Substitutions in a nanobody modeled against a fimbrial biogenesis chaperone

Target, a fimbrial biogenesis chaperone from Pseudomonadota: MFFRPENLKGSVEDSASGLQWKLVKDGIETALEVRNPSAFHVSFSRVALVLDGKEIESENRPMVAPGKTERFVLNGLPVTPGVKAEVRFKTIDDYGGAVSHAVAL

Starting nanobody, numbered sequentially along the chain: QVQLQESGGGLVQPGGSLRLSCAASGSISSIDAAGWYRQAPGKQREPVAISGIDGETDYAEPVKGRFTISRDNAQNKVYLQMNSLKPEDTAVYYCWLLLYGSPLRSWGQGTQVTVSS

All structures and binding outcomes here are predictions from modeled interfaces, not measurements.

Round 1. Asp54→Ile + Asp58→Glu + Tyr59→Trp + Leu104→Gly is applied to the starting nanobody, the initial working design. In CDR2, Asp58 forms a salt bridge with target Lys25 and lies against Ile28, while Asp54 and Tyr59 only graze the target. In CDR3, Leu104 rests on target Glu57 and Glu59. The predicted effect on binding is a reduction. The pose shifts, and although Ile54 reaches target Val83, the Lys25 bridge and the Leu104 packing disappear, which may outweigh the gain.

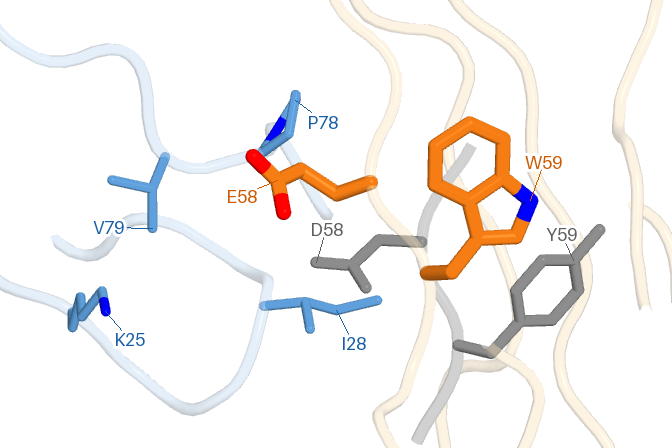
Asp58→Glu and Tyr59→Trp near target Lys25, Ile28 and Pro78, with old side chains gray, new ones orange and target residues blue. Each close-up shows one of several predicted models, with close polar atoms joined by dashes; some don't hold up in repeat predictions, and the text doesn't count them.

Round 2. Ile50→Leu + Asp58→Phe + Trp96→Tyr + Leu99→Phe alters the Lys25 bridge, the contact of Ile50 with target Ile28 and Glu29, and that of Trp96 with target Gly76. Leu99 is marginal, near target Lys54. The variant likely ranks far below the working design. No reliable pose emerges, so the cause cannot be traced.

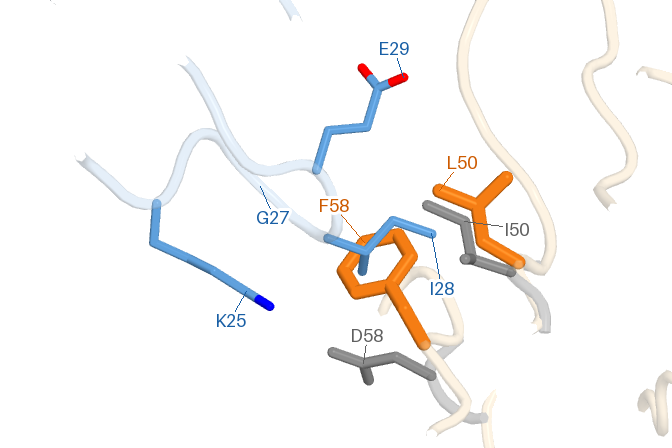
Ile50→Leu and Asp58→Phe, laid onto the earlier pose, near target Lys25, Ile28 and Glu29.

Round 3. Ile53→Val + Asp58→Ala shortens two CDR2 side chains, the first lying against target Lys54 and the second paired with target Lys25. Our model suggests that this strongly hinders recognition. The complex has no dependable pose, perhaps because two contacts are trimmed with nothing added in return.

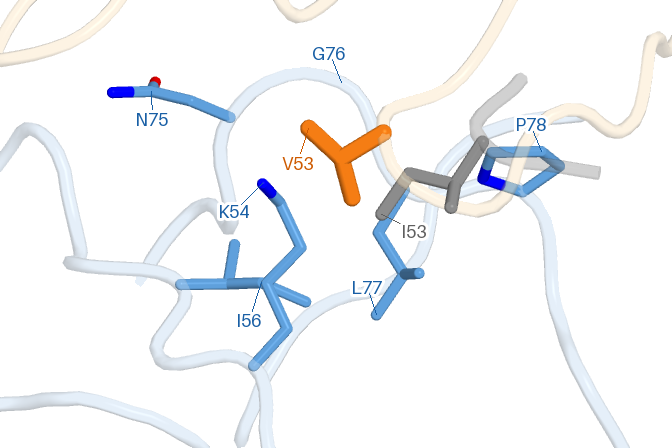
Ile53→Val near target Lys54, Ile56 and Gly76.

Round 4. Pro103→Val + Arg105→Lys changes CDR3. Pro103 makes a backbone hydrogen bond with target Glu57, and Arg105 bridges target Glu29 and Glu59 while hydrogen bonding to Asn75. The computed result is a reduction in binding. Lys105 keeps only Glu59, and Val103 loses the backbone bond. In this pose, lysine's single amino group apparently cannot serve all the partners of the broader guanidinium.

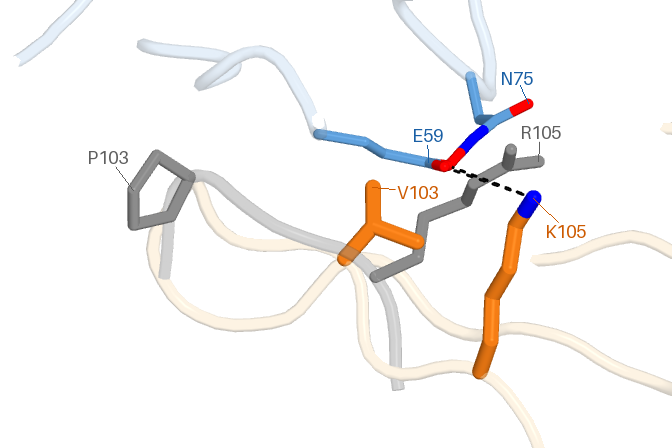
Pro103→Val and Arg105→Lys near target Glu59 and Asn75, with the old binder laid onto the new pose.

Round 5. Ala33→Gly + Tyr59→Phe + Leu104→Asn + Arg105→Ser replaces two residues that brush target Gly76 and Ile28, respectively, and the CDR3 pair facing target Glu29, Glu57 and Glu59. The variant probably ranks below the working design. Ser105 makes no lasting contact and Asn104 hardly reaches Glu57. Losing the positive charge beside these glutamates is a plausible cause.

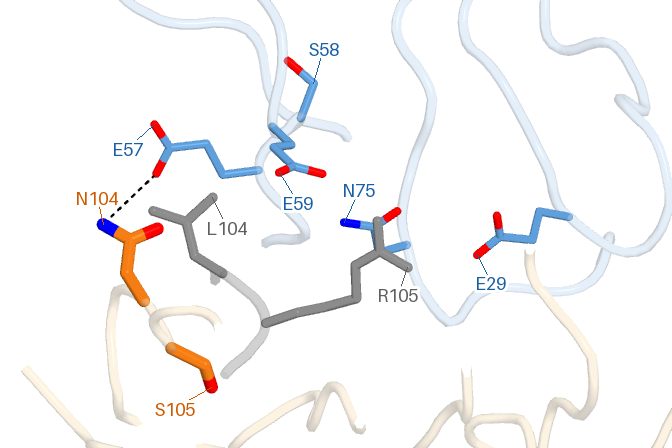
Leu104→Asn and Arg105→Ser near target Glu29, Glu57, Glu59 and Asn75.

Round 6. Ile53→Val + Asp54→Leu + Asp58→Ala again alters the contacts with target Lys54 and Lys25, and also replaces an aspartate that only skims target Pro78. The model indicates enhanced recognition, and this becomes the working design. Leu54 settles against target Leu51, Asp52 and Lys54. Val53 adds target Ile56 and a backbone hydrogen bond with Gly76, while Ala58 gives up the Lys25 bridge. Leu54 is the only difference from round 3, so it accounts for the reversal, probably by offering a nonpolar surface to target Leu51 and avoiding repulsion from Asp52.

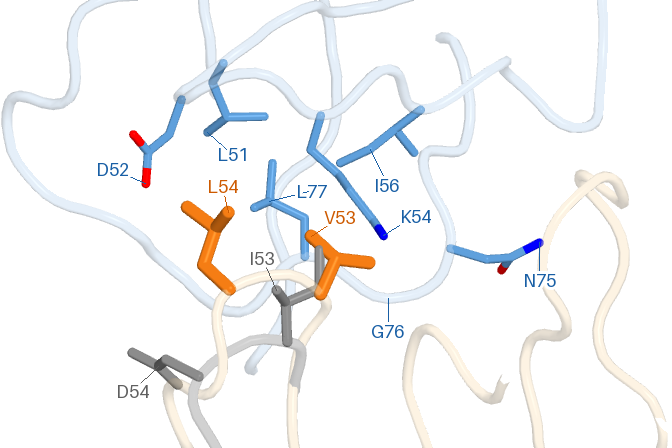
Ile53→Val and Asp54→Leu near target Leu51, Asp52, Lys54, Ile56 and Gly76.

Round 7. Asp32→Pro + Ala33→Arg + Leu98→Met + Leu104→Phe alters a CDR1 salt bridge to target Lys54 and packing against target Gly76, Asn75 and Glu59, respectively. The modeled effect is weaker binding. Arg33 hydrogen bonds to the backbone of target Leu74 and Asn75, but Pro32 leaves the interface and Val53 loses its bond to Gly76. The long arginine may displace its CDR2 neighbor.

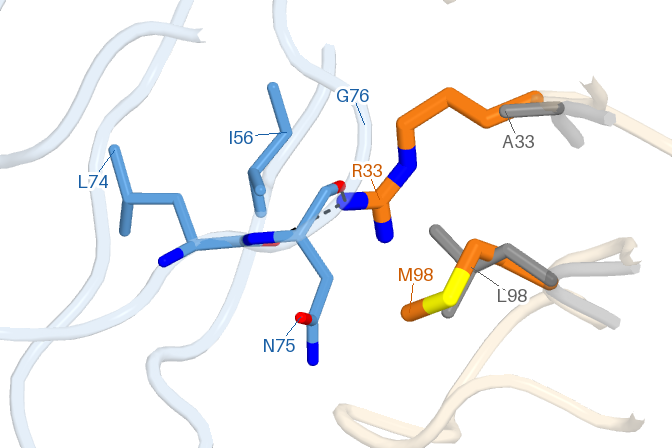
Ala33→Arg and Leu98→Met near target Ile56, Leu74, Asn75 and Gly76.

Round 8. The substitutions are Ile50→Phe + Tyr59→Leu + Pro103→Lys. Ile50 now spans target Ile28, Glu29, Gly76 and Pro78, and Tyr59 remains peripheral. Pro103 touches target Glu57 and bonds to Asn75 through its backbone. The variant is expected to rank far below the working design. Phe50 trades target Ile28 for Leu77, and Lys103 bridges Glu57 but approaches target Arg61. Ring bulk and like-charge repulsion may both contribute.

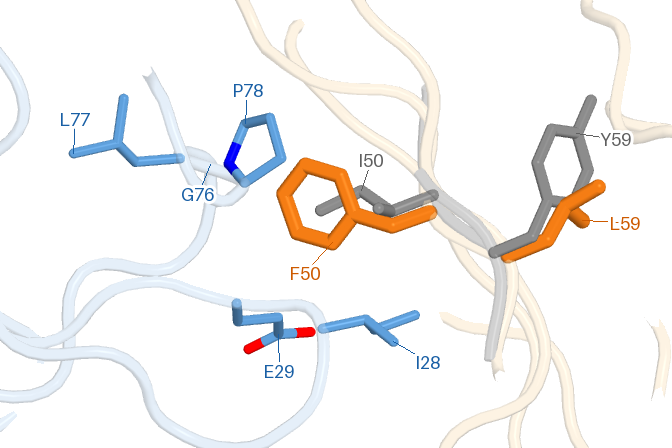
Ile50→Phe and Tyr59→Leu near target Ile28, Glu29, Leu77 and Pro78.

Round 9. Ala58→Tyr + Arg105→Tyr replaces a residue in light contact with target Ile28 and Pro78, and the arginine holding target Glu29 and Asn75. Our model suggests sharply impaired recognition, with no trustworthy pose. Tyrosine cannot form the Glu29 salt bridge and may be too large at position 58.

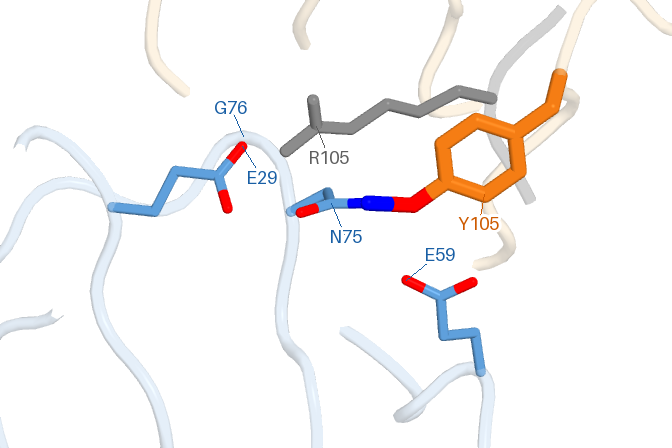
Arg105→Tyr near target Glu29, Glu59 and Asn75.

Round 10. Ala33→Asn + Gly52→Pro + Leu54→Met + Ala58→Tyr changes three small residues around target Gly76, Pro78 and Ile28, and the leucine against target Leu51. The predicted effect is a large reduction in binding. No pose is well defined. Proline could distort CDR2 where glycine allowed flexibility, but its role is not isolated.

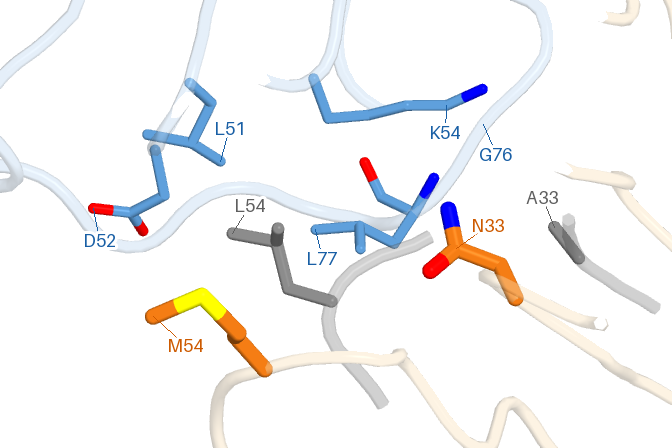
Ala33→Asn and Leu54→Met near target Leu51, Asp52, Lys54 and Gly76.

Round 11. Asp32→Glu + Ala58→Asp + Leu98→Lys + Leu104→Arg affects the bridge to target Lys54, the light touch on Ile28 and Pro78, and packing on Asn75 and Glu59. The variant likely falls far below the working design. Asp58 recovers the Lys25 bridge, but Glu32 loses Lys54 and Arg104 scarcely meets Glu59. The new charges seem poorly placed to repay the cost of shedding their water.

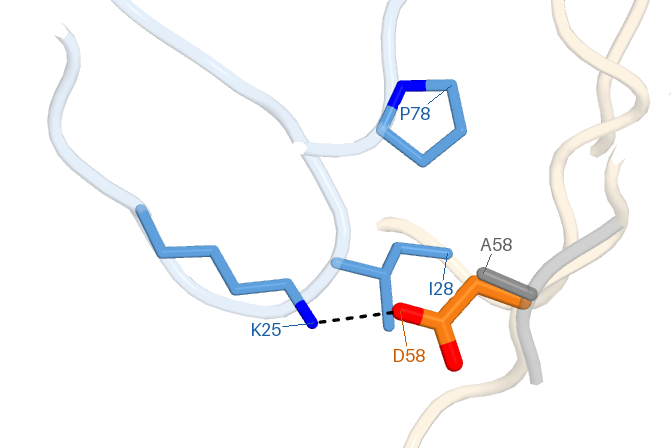
Ala58→Asp near target Lys25, Ile28 and Pro78.

Round 12. Asp32→Ala + Glu56→Phe + Leu104→Arg + Arg105→Asn replaces the salt-bridge partners of target Lys54 and Glu29, along with Glu56, which lies on target Pro78, and Leu104, on target Glu59. The model points to poorer recognition. Phe56 extends over target Pro78, Thr80 and Val83, but both bridges vanish, possibly masking a useful nonpolar contact.

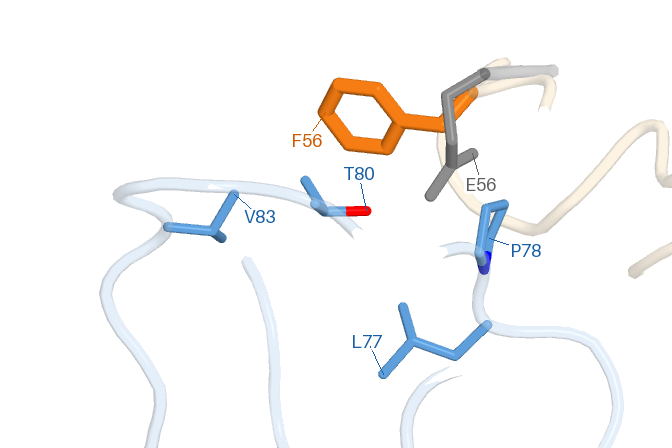
Glu56→Phe near target Pro78, Thr80 and Val83.

Round 13. Ile50→Arg + Val53→Ile changes the two CDR2 residues that share target Gly76, with Ile50 also covering Ile28, Glu29 and Pro78. The computed effect is a large loss of binding. The pose moves, and Arg50 exchanges its packing for hydrogen bonds to the backbone of target Ile28 and Leu77. Because Ile53 retains the valine's contacts, the charged arginine is the likelier cause.

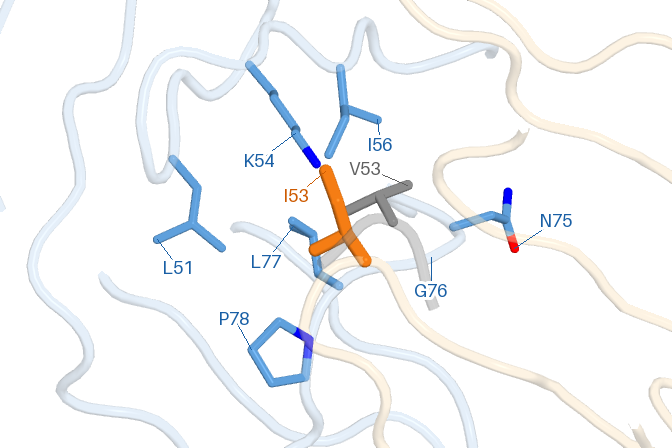
Val53→Ile near target Lys54, Ile56, Gly76 and Leu77.

Round 14. Ala58→Lys + Leu104→Gly replaces the alanine near target Ile28 and Pro78 and the leucine on target Glu59. The variant probably ranks well below the working design. Lys58 reaches Pro78, but Gly104 leaves Glu59, and Ile50 and Val53 both lose their packing on target Gly76. CDR2 may be seated less closely.

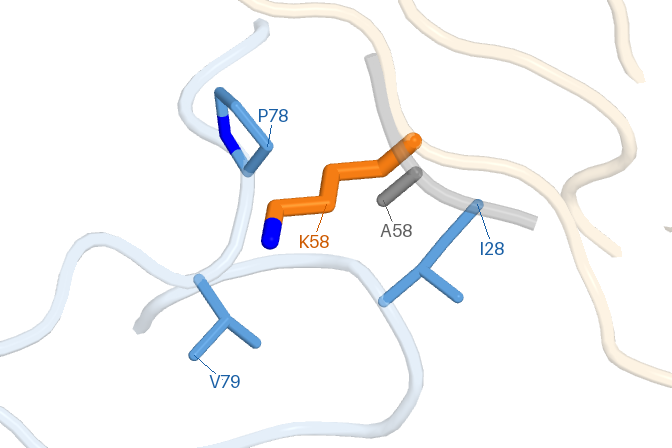
Ala58→Lys near target Ile28, Pro78 and Val79.

Round 15. Val53→Gly + Leu54→Phe + Glu56→Gly alters the CDR2 stretch touching target Leu51, Lys54, Ile56, Gly76 and Pro78. Our model suggests that recognition suffers severely, and it finds no convincing pose. Two glycines remove packing surface and probably loosen the loop.

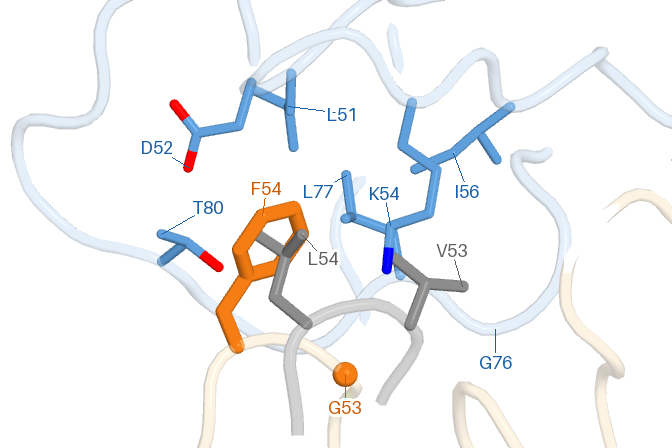
Val53→Gly and Leu54→Phe near target Leu51, Lys54, Ile56 and Gly76.

Round 16. Ser30→Arg + Leu104→Pro changes a CDR1 serine with no persistent contact and the leucine on target Glu59. The predicted effect is a reduction in binding. Arg30 brings a positive charge close to target Lys54. Pro104 still touches Glu59, but Pro103 loses its backbone bond to target Asn75. Either repulsion or a constrained CDR3 could be responsible.

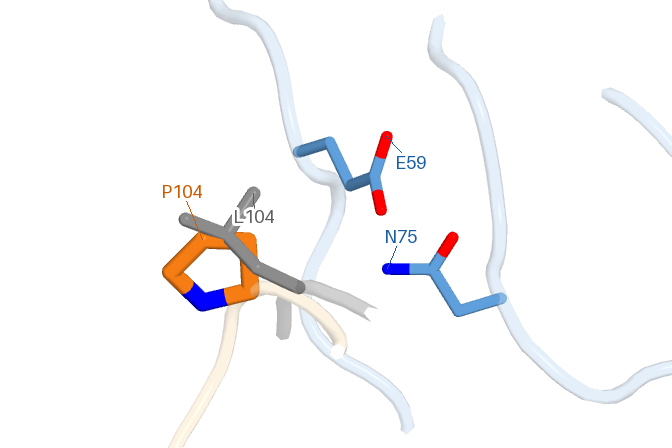
Leu104→Pro near target Glu59 and Asn75.

Round 17. Asp32→Glu + Ala34→Ser lengthens the partner of target Lys54 and adds a hydroxyl at a position without regular target contact. The variant is expected to rank below the working design. Glu32 keeps the bridge and Ser34 stays off the target, so the contacts do not explain the result.

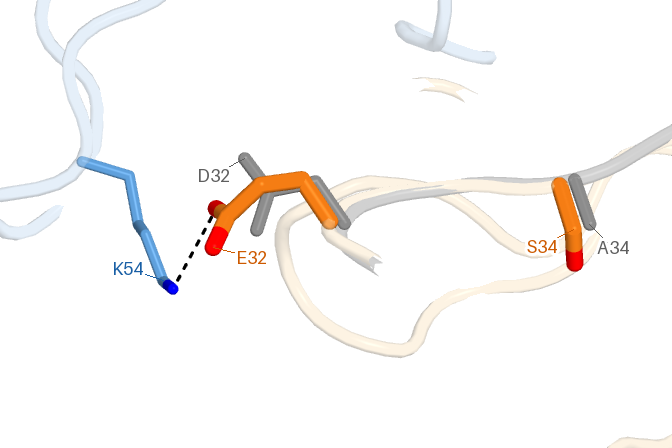
Asp32→Glu and Ala34→Ser, with target Lys54.

Round 18. Glu56→Leu + Leu104→Phe replaces the residues resting on target Pro78 and Glu59, respectively. The model suggests improved recognition, and this variant becomes the working design. Leu56 covers target Pro78 and Thr80, Val53 gains target Leu77, and Phe104 keeps Glu59. An uncharged side chain plausibly suits this largely nonpolar loop better than a carboxylate, although neither substitution is tested alone.

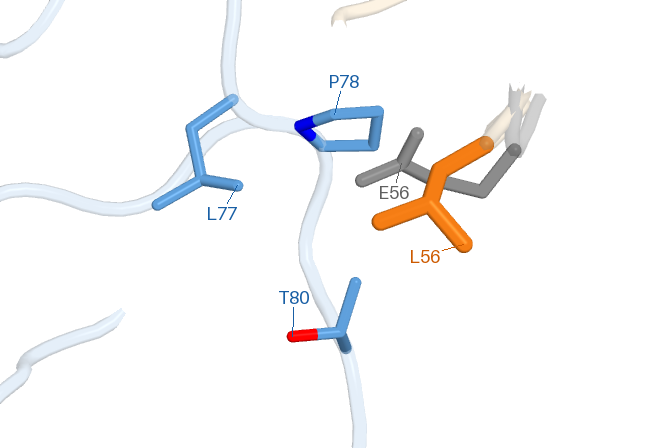
Glu56→Leu near target Leu77, Pro78 and Thr80.

Round 19. Ile50→Val + Pro103→Val + Phe104→Ser + Arg105→Lys alters the broad Ile50 contact around target Ile28 and Pro78, and the CDR3 segment facing target Glu57, Glu59, Asn75 and Glu29. The predicted effect is an improvement, and all four are kept. Val50 retains Ile28 and Pro78, Val103 adds Glu59 while keeping the Asn75 backbone bond, and Ser104 hydrogen bonds to Glu59. Lys105 holds both Glu29 and Asn75, which it fails to do in round 4. The Val103 and Lys105 pair thus appears to depend on the surrounding residues and pose.

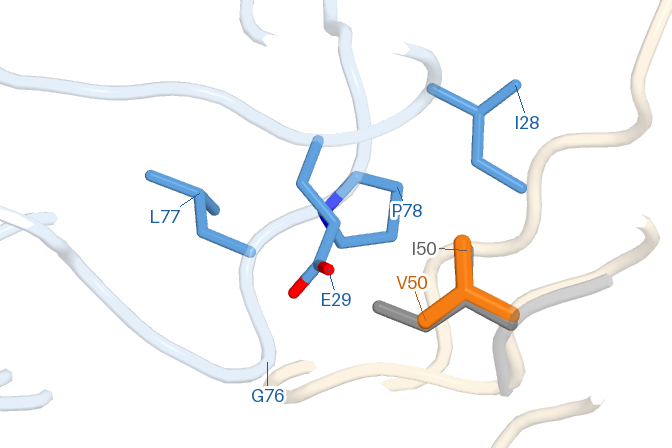
Ile50→Val near target Ile28, Glu29, Gly76 and Pro78.

The best design overall combines rounds 6, 18 and 19. It has a confidently modeled interface and is predicted to bind far better than the starting nanobody.

Final nanobody: QVQLQESGGGLVQPGGSLRLSCAASGSISSIDAAGWYRQAPGKQREPVAVSGVLGLTAYAEPVKGRFTISRDNAQNKVYLQMNSLKPEDTAVYYCWLLLYGSVSKSWGQGTQVTVSS

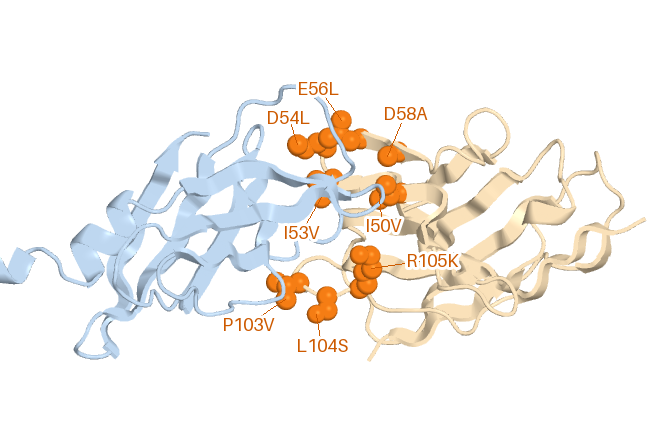
The final complex, with the target pale blue, the binder pale orange and side chains that differ from the start as orange spheres.

The predictions favor a compact, nonpolar CDR2. Leu54, against target Leu51, Asp52 and Lys54, has the most direct support. Val53 lies along target Ile56, Gly76 and Leu77 and bonds to the Gly76 backbone, while Val50, Leu56 and Ala58 surround target Pro78 and between them reach Ile28 and Thr80.

Around this patch, the predictions favor a few well-placed polar contacts: Asp32 with target Lys54, a lysine or arginine at 105 with target Glu29 and Asn75, and the backbone of 103 with Asn75. Position 104 accepts leucine, phenylalanine or serine against target Glu59. Ala33, Trp96 and Leu98 add packing on target Gly76, Glu29 and Asn75, respectively.

The features to avoid appear to be aromatic or charged residues at 50, bulky ones at 58, glycine at 53 or 104, positive charges near target Lys54 or Arg61, and loss of the salt bridges at 32 and 105. Each is seen only alongside other substitutions, so these cautions remain inferences.